A Helical Minibinder for a Putative Response Regulator from Methanocella

The starting design was a 67-residue minibinder that laid two helices against a largely helical face of its target, a putative response regulator from Methanocella. All structures and binding effects described here were computed, and none should be taken as an experimental result.

Target sequence: MRRDTIGIVEDEPEVADLYKTVFTACGMSISFVAADGLEAIESFKASDPKPFIIIMDHRMPVMMGVDAMKEMLKLNSGTKYVIVSADSSIRDEAIGAGASMFLEKPIQLKQLRSCVDTLLRQ

Starting binder sequence: NPGLSPGEREAQAEEDARVIEALKREIAQAKIDTIEWRAAGASPKRVGRAARKFRIFTIHLPQFIAN

Modelled complex:
Amino acid sequence: MRRDTIGIVEDEPEVADLYKTVFTACGMSISFVAADGLEAIESFKASDPKPFIIIMDHRMPVMMGVDAMKEMLKLNSGTKYVIVSADSSIRDEAIGAGASMFLEKPIQLKQLRSCVDTLLRQ
Amino acid sequence: NPGLSPGEREAQAEEDARVIEALKREIAQAKIDTIEWRAAGASPKRVGRAARKFRIFTIHLPQFIAN
């Protein structure tokens, strides 16, 4: 698995573009950008290699992030997940379901980069 | 960041500079797109997306300048 690959799951296209811009400038390869949990699962199935890290909003149309993560973990257990939510009450559920990290909105880009750096060093 | 060696701090500063320049480029292009697409009669939805990109990127740029 390449350790420089990142997937982005974000329903606001301008925010997804922001993340793509930041992480590309950091030298990461963008595996896919998906706007909801079903698109994320389909893009994950089609990806080769699988992204090392996925940054994913929890609240999205169609399918919630934790549910999408559970499906993708069934397909491949090596990807690391950063779940992002304004609702901090789901932190324990997200971690218990297999997320590597949980970030409470509003997030700062330096915080997000720091989380990715931590996962890259593991 | 006190947890980084001098070499690691320099590398992070260089990465921050690359991020800042990438964000500035996108901000400039989004501003141009908003103006030019509106003048060309593009749909309000398309113009609105360019304007939202400009706003969102502009809000986040200071995070990399402050330090």

On binder helix 1, Val19 rested on target Val22, and Arg18 hydrogen-bonded to the backbone of target Ala25. Binder Glu15 and Asp16 formed salt bridges with target Arg113, and Asp16 also paired with target Lys110. On helix 2, Arg52 paired with target Glu14, while Phe57 lay against target Asp17, Leu18 and Thr21. Farther along, binder His60, Gln63 and Phe64 met target Leu18 and the stretch from Gln108 to Lys110. A script chose the mutations, all in the binder, and each design was compared with the best so far, called the working design.

The first design, p.Glu26Gln, was a much poorer predicted binder. Glu26, on helix 1, had only grazed target Thr21, yet with glutamine there the binder found no reliable placement. The mutation removed a charge while preserving size, but so faint a contact did not explain the loss.

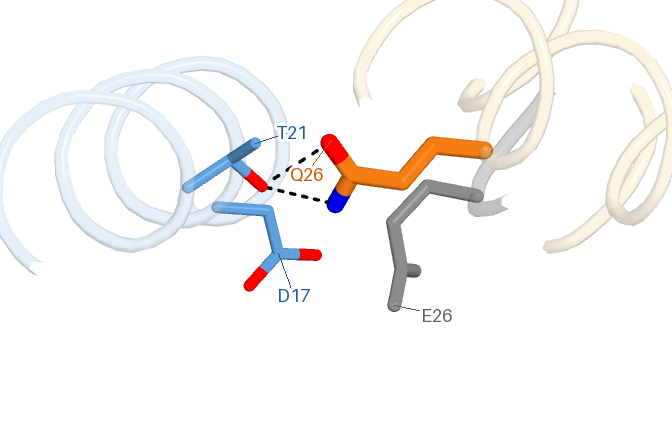
The p.Glu26Gln site near target Asp17 and Thr21, with the old side chain in gray, the new one in orange and target residues in blue. Each close-up shows one of several predicted models, with close polar atoms joined by dashes; a bond that most other predictions lack is treated as absent in the text.

The design p.Arg52Met/p.Phe57Leu/p.Phe64Leu scored far below the working design, and its position on the target became uncertain. Methionine could not reproduce the salt bridge to target Glu14, and the leucines offered less surface than the rings that had covered target Leu18 and Leu109. Any of these helix 2 changes could have been responsible.

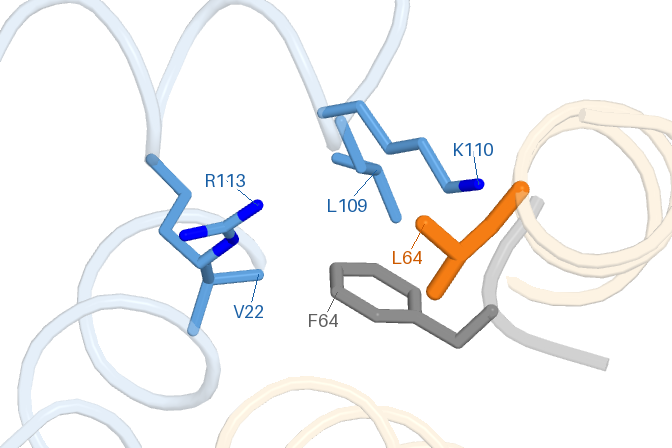
The p.Phe64Leu site with target Val22, Leu109, Lys110 and Arg113.

Next, p.Val19Leu/p.Glu26Lys/p.Ile56Glu was predicted to be very harmful, yielding no dependable complex. Leucine altered the shape presented to target Val22, and lysine reversed the charge at binder position 26. Ile56 had lightly brushed target Glu14, Val15 and Leu18, so glutamate there may have met both a like charge and an unsuitable nonpolar surface.

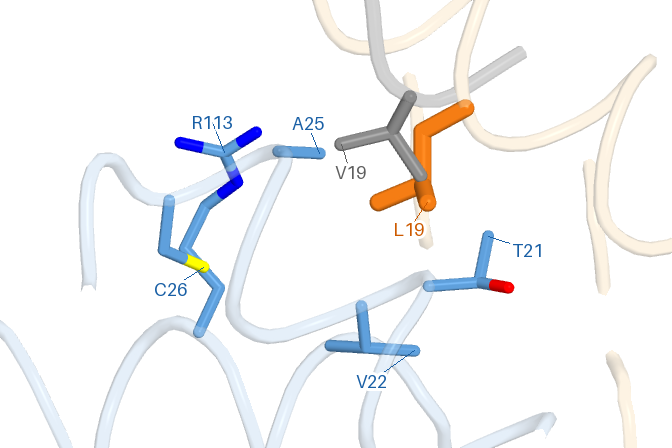
The p.Val19Leu site with target Thr21, Val22, Ala25 and Cys26.

With p.Gln12Met/p.Arg49Gln/p.Phe57Thr, predicted binding fell sharply and no clear binding mode remained. Gln12 had only skimmed target Arg113 and Asp117, as Arg49 had target Glu14. The likeliest cause, though not an isolated one, was replacing the broad ring of Phe57 with a small, polar threonine.

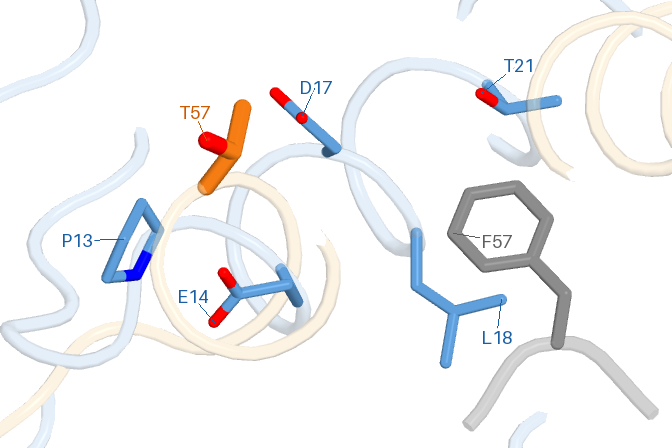
The p.Phe57Thr variant laid onto the earlier pose, beside target Asp17, Leu18 and Thr21.

The single mutation p.Gln63Glu gave a better predicted binder. Late in helix 2, glutamine had touched target Gln108 and hydrogen-bonded to the backbone of target Leu109. Glutamate kept these contacts, packed against Leu109 and added a hydrogen bond to the backbone of target Lys110. A carboxylate is well suited to accepting bonds from backbone NH groups at the start of a helix, which plausibly explained the gain. This became the working design.

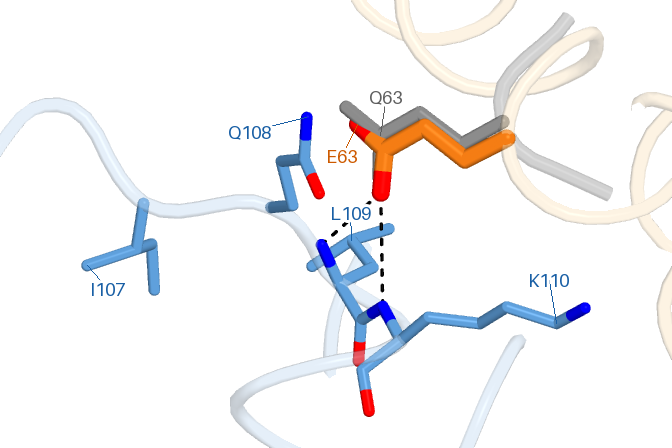
The p.Gln63Glu site with target Gln108, Leu109 and Lys110.

The combination p.Leu4Phe/p.Glu15Gln/p.Lys53Gln scored well below the new working design and could not be placed with confidence. Leu4, in a loop, had made no lasting contact. Binder Glu15 and Lys53, however, had formed salt bridges with target Arg113 and Asp17, respectively. Neutralizing Glu15 should have eased its repulsion from target Asp117, but the loss of ion pairs probably mattered more.

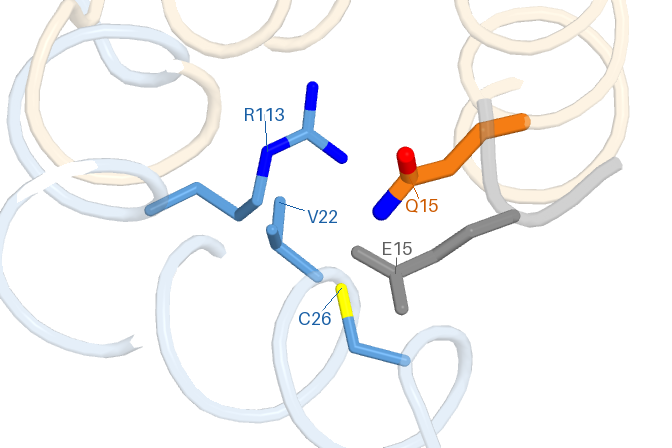
The p.Glu15Gln variant laid onto the earlier pose, beside target Val22, Cys26 and Arg113.

The design p.Leu23Gly/p.Arg49Leu/p.Glu63Arg was a far poorer predicted binder, with no settled pose. Arginine could not accept the backbone hydrogen bonds made by Glu63, and it brought positive charge toward target Lys110. Glycine may also have loosened helix 1, where Leu23 had skirted target Leu18, Thr21 and Val22. Arg49 had made only marginal contact with target Glu14.

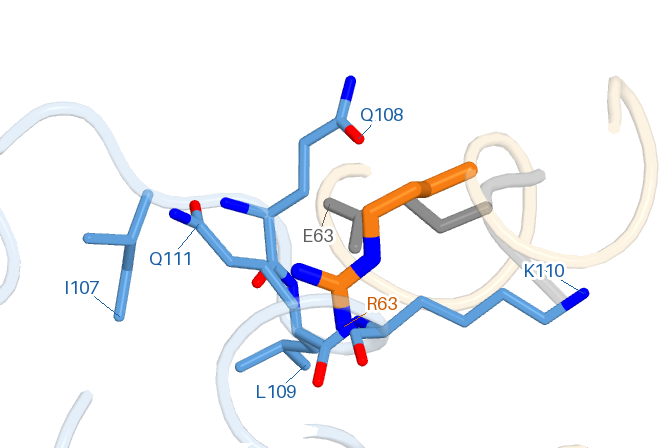
The p.Glu63Arg variant laid onto the earlier pose, beside target Gln108, Leu109 and Lys110.

For p.Gln12Leu/p.Lys53Gln/p.Ala66Val, the predicted effect was severely harmful, and the docking was again unreliable. Gln12 had been resting against target Arg113, whereas Ala66 had no regular partner. This design shared p.Lys53Gln with an earlier poor one, suggesting that the salt bridge to target Asp17 mattered, although that mutation was never tested alone.

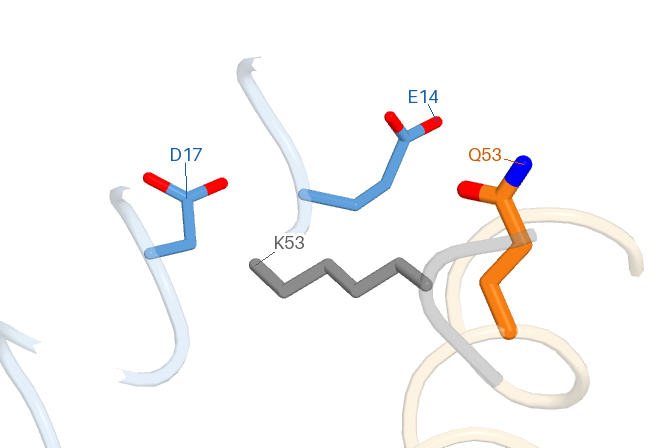
The p.Lys53Gln site with target Glu14 and Asp17.

On its own, p.Val19Ile was predicted to be harmless, scoring about level with the working design. Valine had been touching target Val22 and Ala25, and isoleucine extended the contact to target Cys26. This nonpolar patch apparently had room for a slightly larger β-branched side chain, but the added contact brought no clear benefit, and the mutation was set aside.

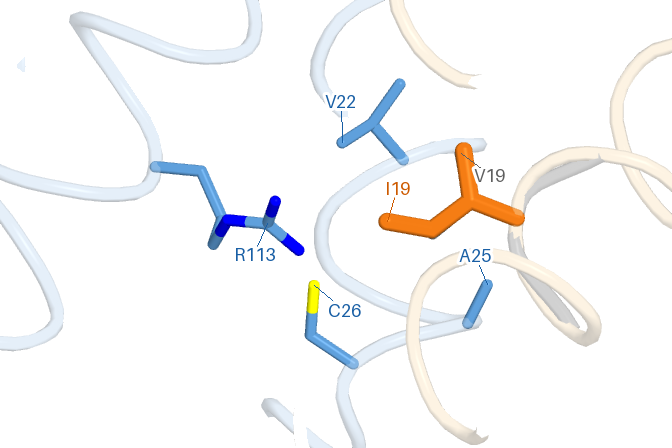
The p.Val19Ile site with target Val22, Ala25 and Cys26.

The design p.Leu4Lys/p.Gln12Met/p.Val19Thr scored far below the working design and adopted a different pose. Binder residue 12 moved from target Arg113 to target Arg59. Thr19 left target Val22 and Ala25 for target Ile107, packing against it and hydrogen-bonding to its backbone, while residue 4 stayed out of contact. A hydroxyl group may have suited the original nonpolar patch poorly, though the change at position 12 could also have contributed.

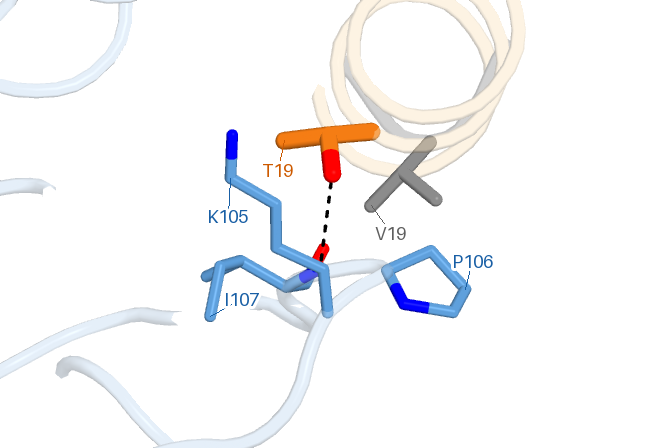
The p.Val19Thr site, with the old binder laid onto the new pose, beside target Lys105, Pro106 and Ile107.

Introducing p.Ile56Glu/p.Phe57Met/p.Ala66Phe produced a much poorer predicted binder with no trustworthy pose. Ile56 had leaned on target Glu14, where another acid would probably be repelled. Flexible methionine may also have been an inadequate substitute for the flat ring of Phe57 on target Asp17, Leu18 and Thr21. Ala66 had lain outside the interface.

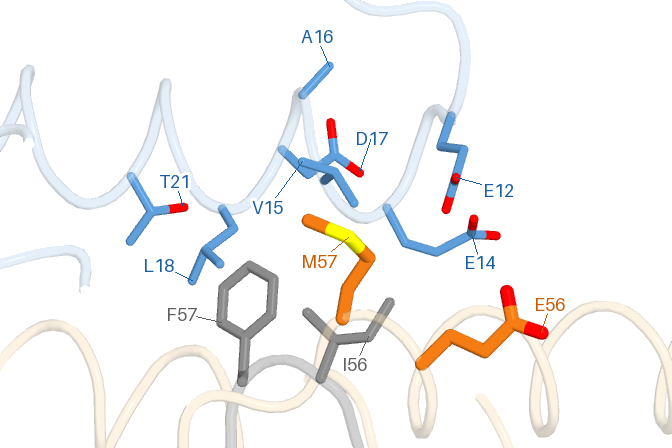
The p.Ile56Glu/p.Phe57Met sites, with the variant laid onto the earlier pose, beside target Glu14, Asp17, Leu18 and Thr21.

The mutations p.Ala28Val/p.Trp37Tyr/p.Glu63Gln were together predicted to be very harmful. Restored Gln63 hydrogen-bonded to the backbone of target Leu109 but lacked glutamate's packing and its bond to target Lys110. Binder Val19 also lost touch with target Ala25. This agreed with the earlier preference for glutamate, although positions 28 and 37, neither in steady contact, may have contributed through the binder's own fold.

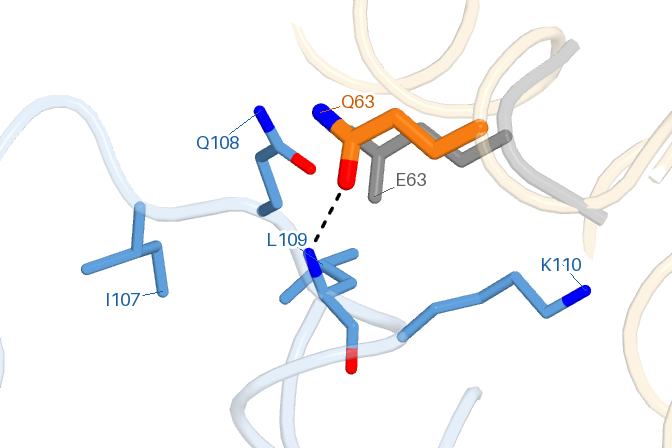
The p.Glu63Gln site with target Gln108, Leu109 and Lys110.

The design p.Ala22Leu/p.Ile56Phe/p.Phe57Glu also scored far below the working design, leaving the binding mode unresolved. Larger side chains replaced Ala22, at the fringe of target Thr21 and Ala25, and Ile56, against target Glu14. Glutamate at binder position 57 would have faced acidic Asp17 and nonpolar Leu18 on the target, a likely mismatch that the neighboring new phenylalanine did not rescue.

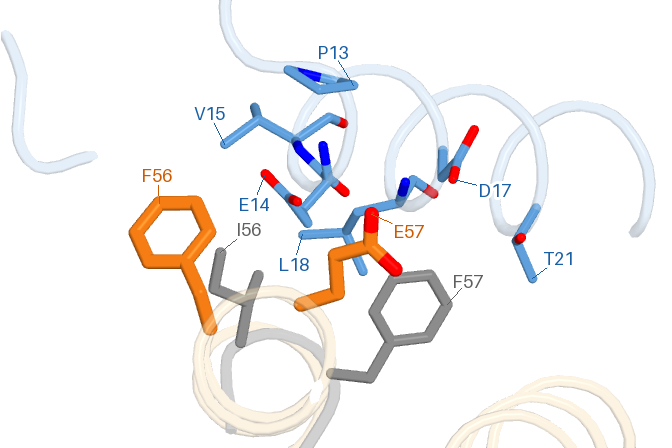
The p.Ile56Phe/p.Phe57Glu sites, with the variant laid onto the earlier pose, beside target Glu14, Asp17, Leu18 and Thr21.

The combination p.Val19Ile/p.Glu21Ala/p.Pro62Val was predicted to be helpful and became the working design. Ile19 packed against target Val22 and Cys26, giving up valine's contact with Ala25, while binder positions 21 and 62 made no steady contact before or after. Elsewhere, the backbone of binder Phe64 gained a hydrogen bond to target Lys110. Binder Asp16 lost its salt bridge to that lysine, and Glu63 lost its packing and hydrogen bond with target Leu109.

These exchanges did not clearly account for the gain. Since isoleucine alone had been neutral, the other mutations probably contributed. Alanine favors helices, and removing a proline may have relaxed helix 2, but neither effect was isolated.

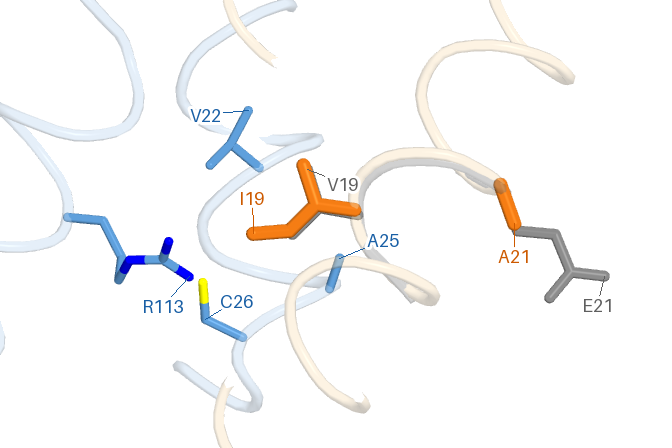
The p.Val19Ile/p.Glu21Ala sites with target Val22, Ala25 and Cys26.

The mutation p.Pro2Glu left predicted binding essentially unchanged and was not kept. Neither residue engaged the target from the binder's N-terminal loop, so the new charge presumably faced solvent.

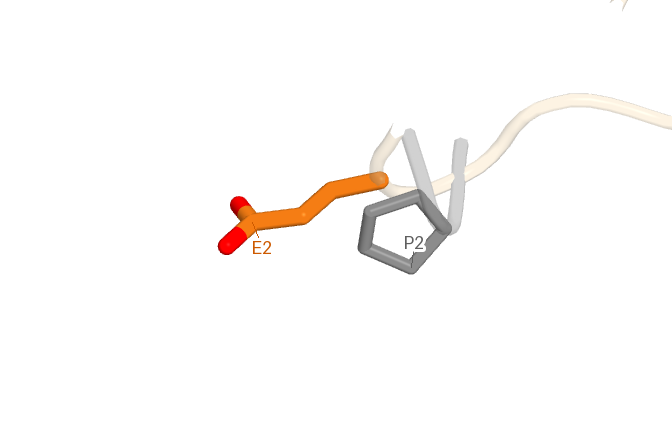
The p.Pro2Glu site, with no target residue close enough to be drawn.

Likewise, p.Asn1Ser/p.Lys31Tyr/p.Arg38Ile scored about the same as the working design, which was retained. These positions, at the N terminus and on helix 1, stayed out of regular contact with the target. Their positive charges therefore appeared dispensable.

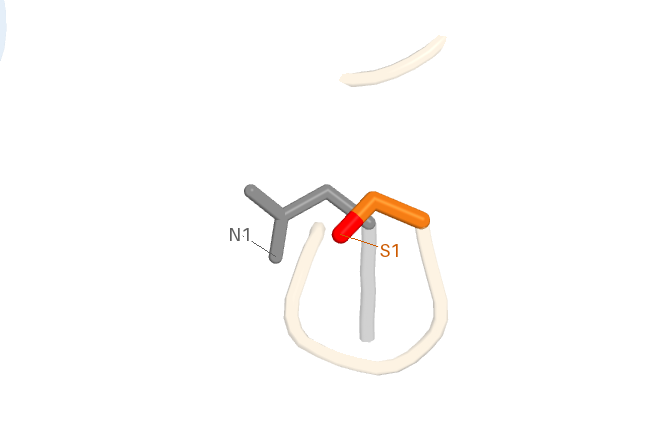
The p.Asn1Ser site, with no target residue close enough to be drawn.

The design p.Arg46Lys was neither a better nor a poorer predicted binder, and it was not adopted. It preserved the charge at a helix 2 position where neither side chain had a lasting target partner.

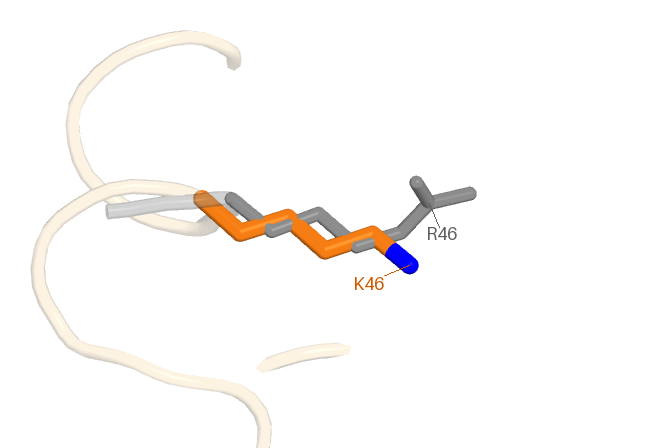
The p.Arg46Lys site, with no target residue close enough to be drawn.

By itself, p.Phe57Leu was predicted to be severely harmful. Phenylalanine had spanned target Asp17, Leu18 and Thr21, and with leucine no convincing complex formed. Here the loss could be assigned to position 57 alone. Hydrophobicity was apparently insufficient without the ring's breadth and shape, a reading consistent with the poor designs containing threonine, methionine or glutamate there.

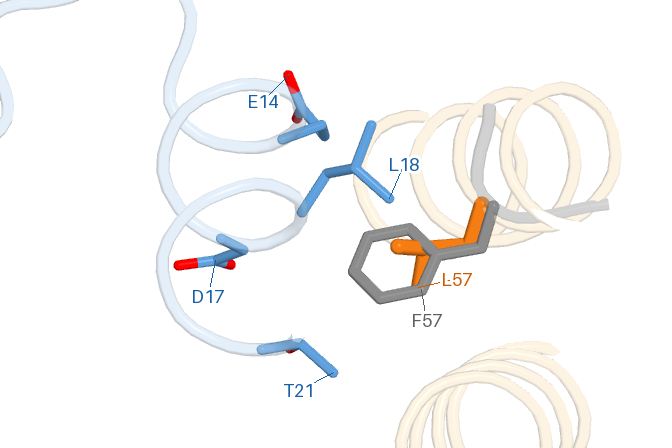
The p.Phe57Leu variant laid onto the earlier pose, beside target Asp17, Leu18 and Thr21.

The design p.Lys45Arg/p.Val47Ile/p.Ile59Val was predicted to be harmless but offered no advantage, so the working design stood. All were conservative exchanges on helix 2, and neither the old nor the new residues made steady target contacts.

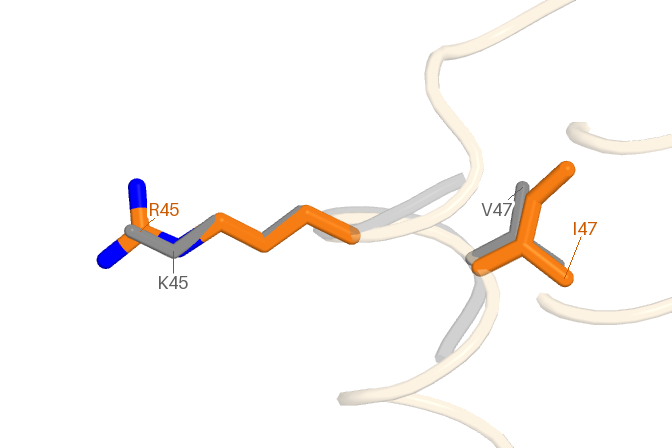
The p.Lys45Arg/p.Val47Ile sites, with no target residue close enough to be drawn.

The best design overall was p.Val19Ile/p.Glu21Ala/p.Pro62Val/p.Gln63Glu. It was a better predicted binder than the starting design, and its interface was modelled with confidence.

Final binder sequence: NPGLSPGEREAQAEEDARIIAALKREIAQAKIDTIEWRAAGASPKRVGRAARKFRIFTIHLVEFIAN

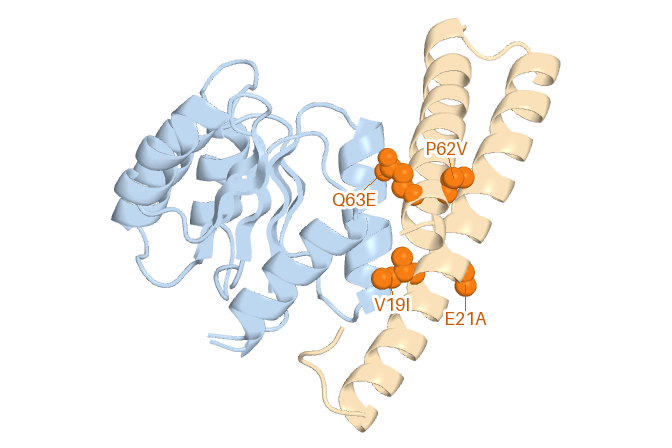
The whole final complex, with the target in pale blue, the binder in pale orange and side chains that differ from the start as orange spheres.

For this target, the predictions favored a nonpolar center flanked by complementary charges. The clearest preference was for phenylalanine at binder position 57, covering target Asp17, Leu18 and Thr21. Valine or isoleucine suited position 19, against target Val22. Binder His60 and Phe64 covered target Leu109, and Arg18 bonded to the backbone of target Ala25, though none of these was tested individually.

Around this center, the favored designs kept acids at binder positions 15 and 16, facing target Arg113, with Gln12 alongside. They kept bases at 52 and 53, with Arg52 facing target Glu12 and Glu14, and Lys53 facing target Asp17. Glutamate was preferred to glutamine at binder position 63, although its contacts were no longer prominent in the final complex.

The predictions argued against replacing Phe57 and, for reasons the contacts left unclear, against neutralizing binder Glu26. Less certainly, because the mutations came in groups, they disfavored removing the bridging charges or placing an acid at position 56, leucine or threonine at 19, or arginine at 63. The binder's first two residues and several helical positions away from the target tolerated change with little predicted effect.